Designing a minibinder against an AsnC/Lrp ligand binding domain

The starting design is a 79-residue minibinder. Its target is a transcription regulator AsnC/Lrp ligand binding domain-containing protein from a marine sediment metagenome.

Target sequence: MEKVYVLLKVEVGSEREVLNALDEIPDIKESYQIHGIYDIIIRVEAETLQEFKDVVYKRIKNIDKIRSTLTMICLKEGDVQVGV

Starting design: MTDEEREEAEEILLEAAIQLNEEFGKNGEPESREALMKLAKKIMERILKERGSEVRLTVKIFDDDGDEKLAVLVPVKKQ

Predicted structure:
């Protein structure tokens, strides 16, 4: 189980619309509206990083009010390094 | 890393991301590659400070296309 944090920049005024759309994606476990450069932070759980990139992230990108993302993954040293 | 250690690191990551995101916005930092790298580095520095040398983290940063732009290894063996 991989845990991924994504910061989202959305169109001005669309934060609630995007949060509602994110709630439709079951892999997203938490979502928060925040203030600063990015507007939303989400926590995603995926079985693998490949599943995140191939499936979950594409679902997120289908939300058309999202302007940009920053994805952060915390990996323990010594975990199996799977090519991503 | 135990499940408890991972959960603690993730909580620190979340709190650091929220605080630093707000601080960078207040400082007028634009959404640019340089600002994103500064944000990512500051988040990792706070995690290292809070968890110290007992935790090893790798932070990978991906752009909008899912292409990796940066990978930073955070060594934790300073004890």
């Amino acid at each position: 189980m991989e845990k991924v944090y994504v910061l989202l920049k959305v169109e001005v005024g669309s934060e609630r619309e995007v949060l509602n759309a994110l709630d439709e994606i079951p892999d997203i476990k938490e979502s928060y509206q925040i203030h600063g450069i990015y507007d939303i932070i989400i926590r995603v759980e995926a079985e693998t990083l490949q599943e995140f990139k191939d499936v979950v992230y594409k679902r997120i990108k289908n939300i058309d009010k999202i302007r940009s993302t920053l994805t952060m993954i915390c990996l323990k040293e010594g975990d199996v390094q799977v090519g991503v | 890393m135990t499940d408890e250690e991972r959960e603690e690191a993730e909580e620190i990551l979340l709190e650091a991301a929220i605080q630093l995101n707000e601080e960078f916005g207040k400082n007028g930092e634009p959404e640019s590659r340089e600002a994103l790298m500064k944000l990512a580095k500051k988040i990792m520095e706070r995690i290292l400070k809070e968890r110290g040398s007992e935790v090893r983290l790798t932070v990978k940063i991906f752009d909008d296309d899912g292409d990796e732009k940066l990978a930073v290894l955070v060594p934790v063996k300073k004890q």

The binder's first helix lies across target strand residues Y5, I41 and M72 and reaches the target's I34–Y38 loop. The second helix touches target Y38 and M72, while a binder strand runs beside target L70–L75. All structures and binding effects described here are computed, not measured in a laboratory. Mutations are always in the binder, and target residues are identified as such.

1. Q: What do E10D, V59E and F62Q do to the starting design? A: They are expected to reduce affinity. Originally, E10 forms a salt bridge with target K3, V59 grazes target M72 and I73, and F62 rests on target K53, T71 and I73. Polar replacements may suit this greasy strand poorly, but the variant cannot be placed reliably.

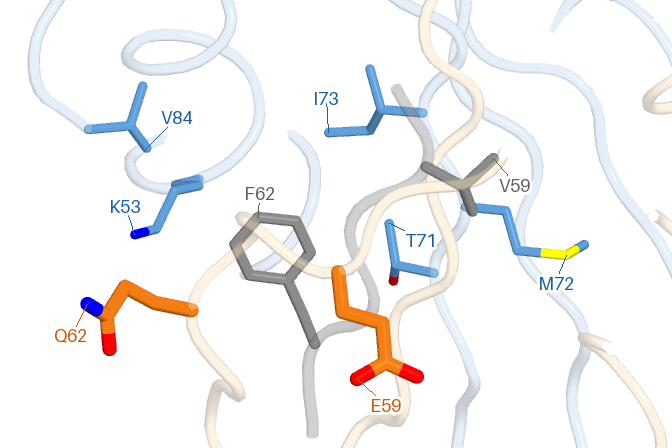
F62Q and V59E laid onto the earlier pose near target K53, T71, M72 and I73, with old side chains gray, new ones orange and target residues blue. Only one of the repeated predictions is pictured each time, with dashes for its possible hydrogen bonds; a bond that most other predictions lack is treated as absent in the text.

2. Q: How does a design with L14N and E22K fare? A: It scores far below the start, with no dependable pose. L14N puts a polar amide where leucine met target Y5, Y32 and I41, and E22K reverses a charge beside target H35. Either could be costly.

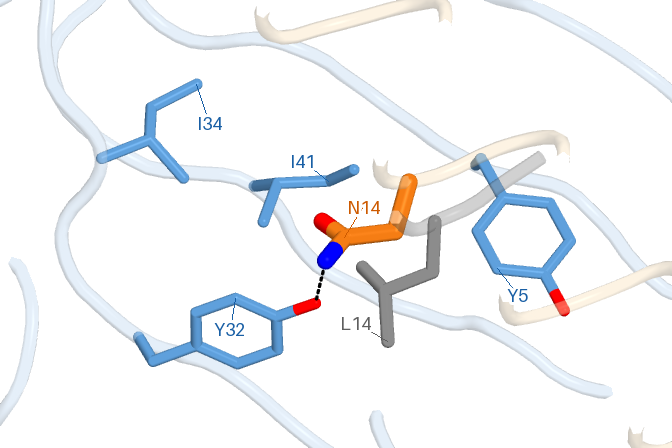
L14N beside target Y5, Y32, I34 and I41.

3. Q: What about E10R, N21L and E29N? A: This is expected to be a much weaker binder, and its placement is uncertain. Leucine cannot reproduce N21's side-chain hydrogen bonds to the backbone of target H35, I37 and Y38, and R10 may repel target K3. E29 only brushed target I37.

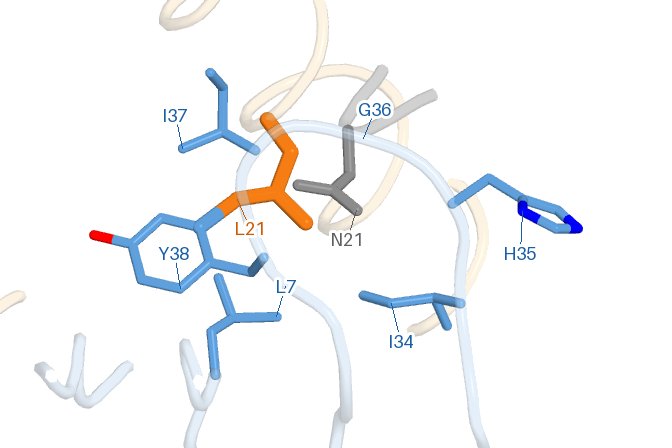
N21L at the target's I34–Y38 loop.

4. Q: Do E7D and E31M change the prediction? A: The design scores below the start. E7 hardly reached target K3, whereas E31 touched target K9 and I37 and hydrogen-bonded to target S68. Losing that bond to methionine might matter, though no trustworthy pose confirms it.

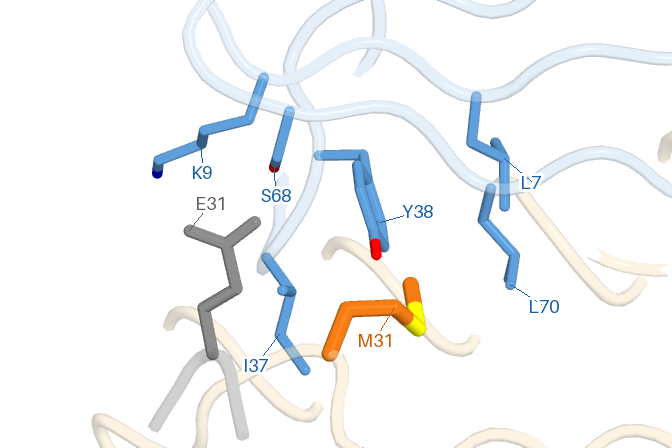
E31M laid onto the earlier pose near target K9, I37 and S68.

5. Q: What follows from A17L, E22P and T58G? A: They are expected to reduce affinity sharply, and the pose is unresolved. Leucine adds bulk near target I41 and M72. Proline may distort the backbone that bonded to target H35, while flexible glycine may loosen the strand's pairing with target L75.

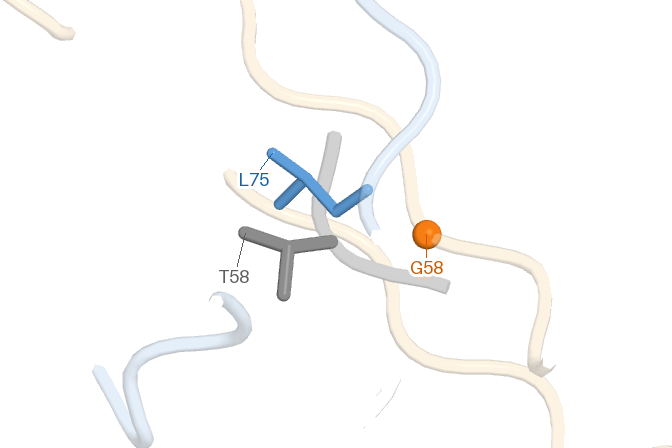
T58G beside target L75.

6. Q: How do R6Y, L14F and D63G compare with the start? A: They are expected to enhance affinity, and this design becomes the current lead. Position 6 trades a salt bridge with target D79 for packing against target K3, C74 and K76, plus hydrogen bonds to the backbone of the first two. F14 brings a ring to leucine's partners, target Y5, Y32 and I41, while G63 loses a backbone hydrogen bond to target Y57. The aromatics plausibly cover this surface better, but no mutation is tested alone.

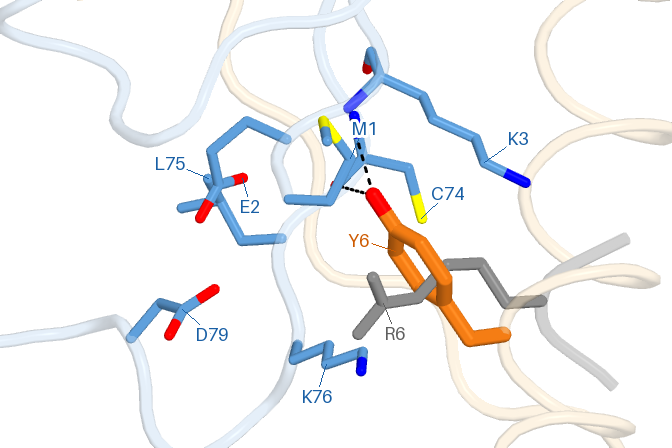
R6Y among target K3, C74, K76 and D79.

7. Q: What happens on adding F24M and L57M? A: The design scores above the current lead and replaces it. M24 keeps target I37 and Y38 but leaves target L70, and position 57 still only grazes target C74. A17 and V59 gain packing and N21 regains a backbone bond to target I37, although E29 loses target Y38. Flexible methionine may let the interface settle.

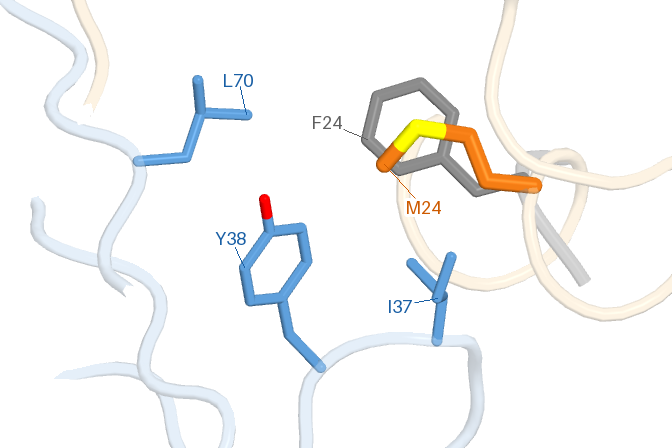
F24M near target I37, Y38 and L70.

8. Q: Where do M24V and L36M leave the design? A: It is expected to be a weaker binder. V24 holds target I37 but loses target Y38, while position 36 touches target L70 either way. Valine may be too short to span both loop residues.

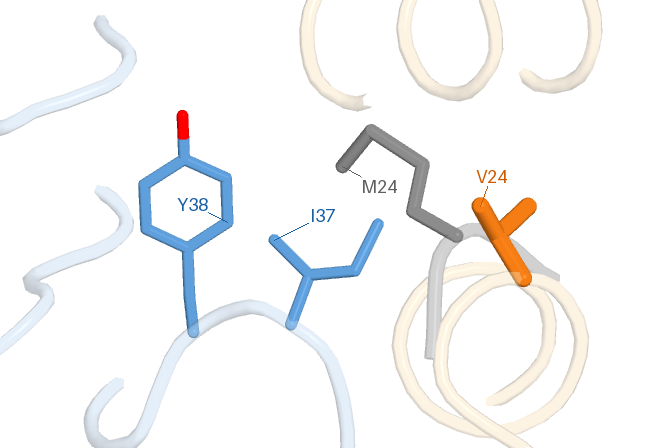
M24V beside target I37 and Y38.

9. Q: What is the effect of G25A, E29P and F62Y? A: Predicted affinity is about unchanged, so the current lead stays. A25 moves into contact with target G36, and P29 keeps target I37. Y62 retains target T71 but loses target K53 and I73, so small gains and losses may cancel.

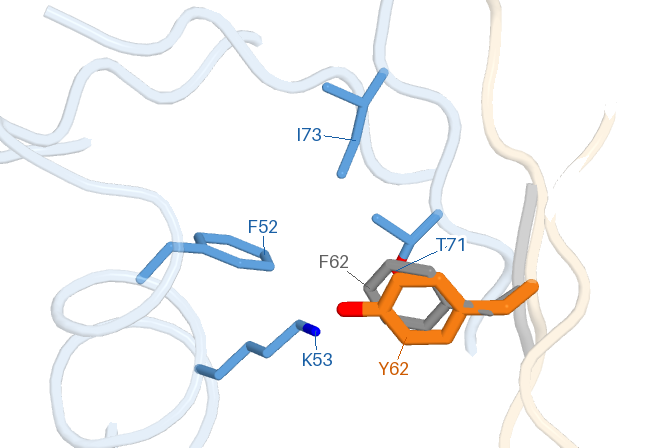
F62Y near target F52, K53, T71 and I73.

10. Q: How about D3W, F62W and D64L? A: The design scores below the current lead. Salt bridges from D3 to target K76 and from D64 to target K61 disappear, as do D64's hydrogen bonds to target T69. W62 exchanges target I73 for target F52, apparently without making up for these polar losses.

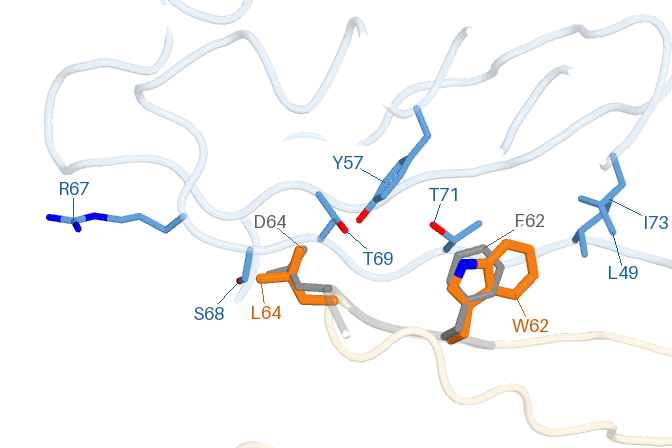
F62W and D64L with target Y57, S68, T69, T71 and I73.

11. Q: What do E29H, R56E and K78M bring? A: They are expected to reduce affinity. H29 loses glutamate's contact with target I37, while positions 56 and 78 have no lasting target contact before or after. D3's salt bridge with target K76 also goes, so some of the effect may be indirect.

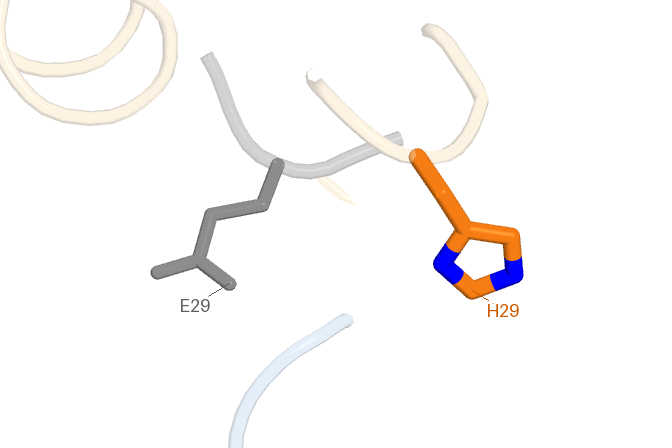
E29H, with the old binder laid onto the new pose and no target residue near enough to draw.

12. Q: How does the combination E22Q, K60R and K69L perform? A: A weaker binder is expected. Q22 gains a backbone bond to target H35, R60 keeps lysine's contacts with target I73 and L75, and L69 removes a like charge near target K53. These local changes do not explain the result, though L13's separation from target M72, I73 and C74 might.

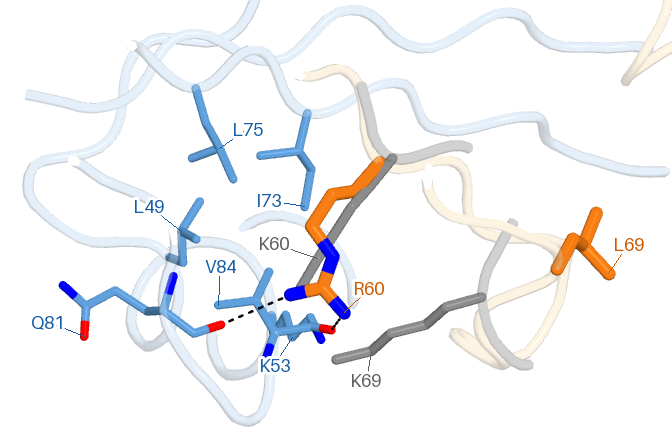
K60R and K69L with target K53, I73 and L75.

13. Q: What comes of E10D, M24Q and K78R? A: The design scores far below the current lead. D10 keeps the salt bridge with target K3 and adds a hydrogen bond to target Y5, while position 78 stays unengaged. However, Q24 loses target Y38, the pose shifts, and L13 and L20 lose packing. Polar glutamine may be a poor substitute for methionine here.

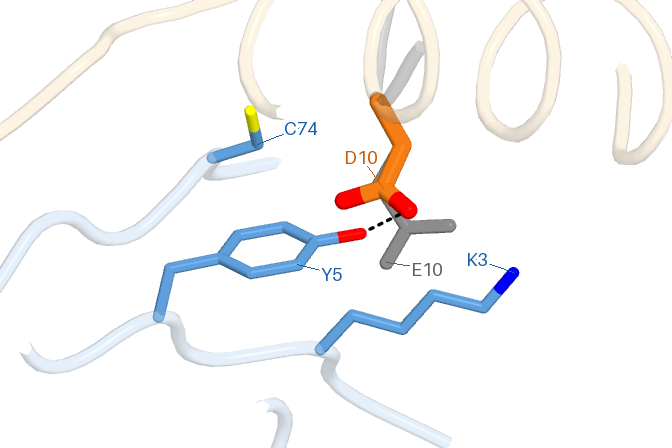
E10D near target K3, Y5 and C74.

14. Q: Which way do E10A, F14L and F62I move the prediction? A: They are expected to reduce affinity. A10 loses target Y5 and the salt bridge with target K3, which E7 takes over. L14 loses target Y32, and I62 no longer packs against target K53 or T71, though its backbone bond survives. The smaller side chains may cover too little surface.

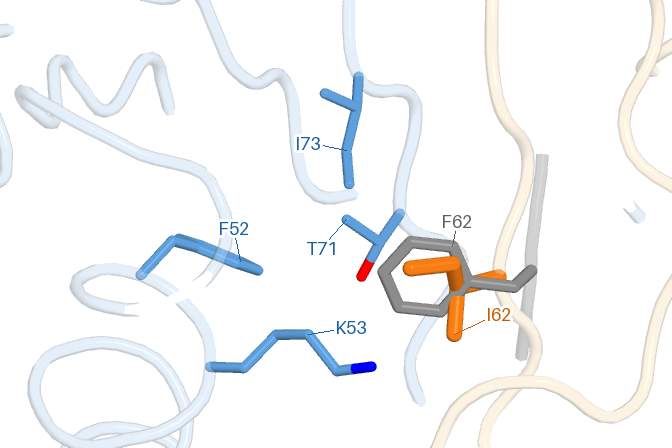
F62I near target F52, K53, T71 and I73.

15. Q: What about E10S, K60R and F62Y? A: This is expected to be a stronger binder and becomes the current lead. S10 gives up glutamate's contacts but hydrogen-bonds through its backbone to target Y5, while E7 takes over the salt bridge with target K3. R60 and Y62 preserve the strand pairing, though Y62 leaves target K53. Both appeared earlier without a gain, which hints at S10, but their accompanying mutations differed.

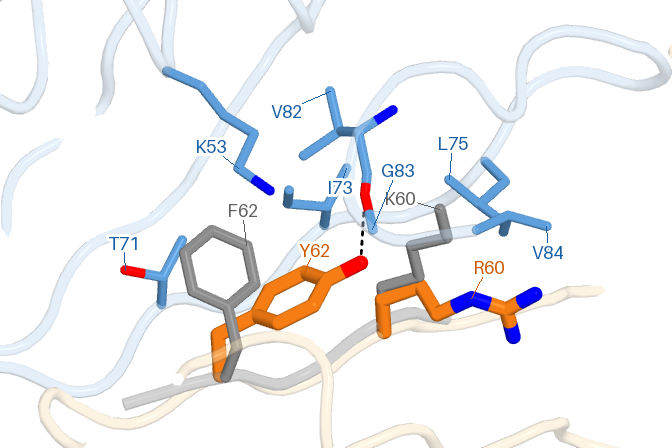
F62Y and K60R with target K53, T71, I73 and L75.

16. Q: How do E22Q, P75S and K78S fare? A: The design scores far below the current lead. Q22 again gains a backbone bond to target H35, and positions 75 and 78 make no stable target contact in either form. L13, L20 and N21 lose some packing. Removing proline might loosen the binder, but the contacts leave the size of the drop unexplained.

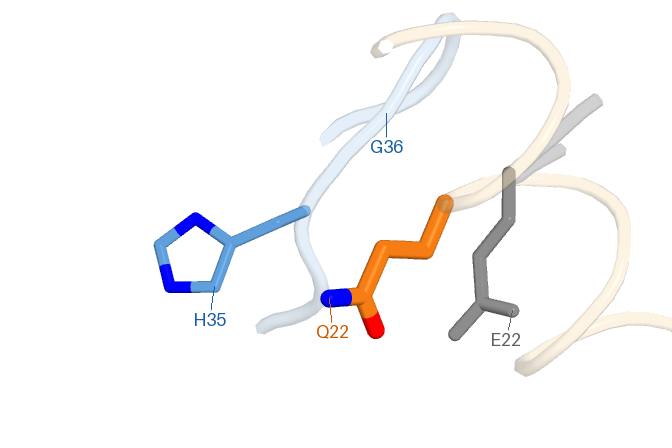
E22Q beside target H35 and G36.

The best design overall is design 15, which scores far above the start and has a confidently predicted interface. It carries R6Y, E10S, L14F, F24M, L57M, K60R, F62Y and D63G.

Final design: MTDEEYEEASEILFEAAIQLNEEMGKNGEPESREALMKLAKKIMERILKERGSEVRMTVRIYGDDGDEKLAVLVPVKKQ

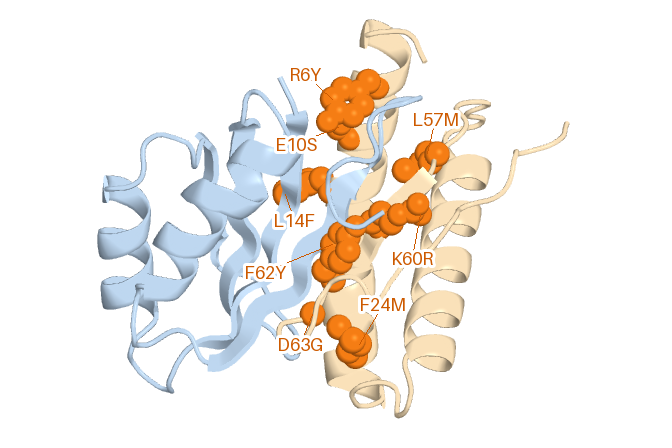
The whole final complex, with the target pale blue, the binder pale orange and side chains that differ from the start as orange spheres.

The predictions favor a first helix with a broad nonpolar face: aromatic Y6 against target K3 and K76, aromatic F14 against target Y5, Y32 and I41, and L13, A17 and L20 around target M72. At the target's I34–Y38 loop, they favor an amide at binder position 21 to bond with the backbone and a long, flexible hydrophobe at 24. Position 10 can be a small serine when E7 pairs with target K3.

Along the binder strand, the favored pattern is backbone pairing from T58, R60 and Y62 to target L75, I73 and T71. Phenylalanine or tyrosine suits position 62, and aspartate at 64 engages target K61 and T69.

Because mutations came in groups, the warnings are inferences. The predictions argue against polar residues at binder positions 14 and 24, a short side chain at 24, leucine in place of N21 or D64, and replacing E22. They also discourage giving up packing around L13 and L20, even when a new hydrogen bond appears elsewhere.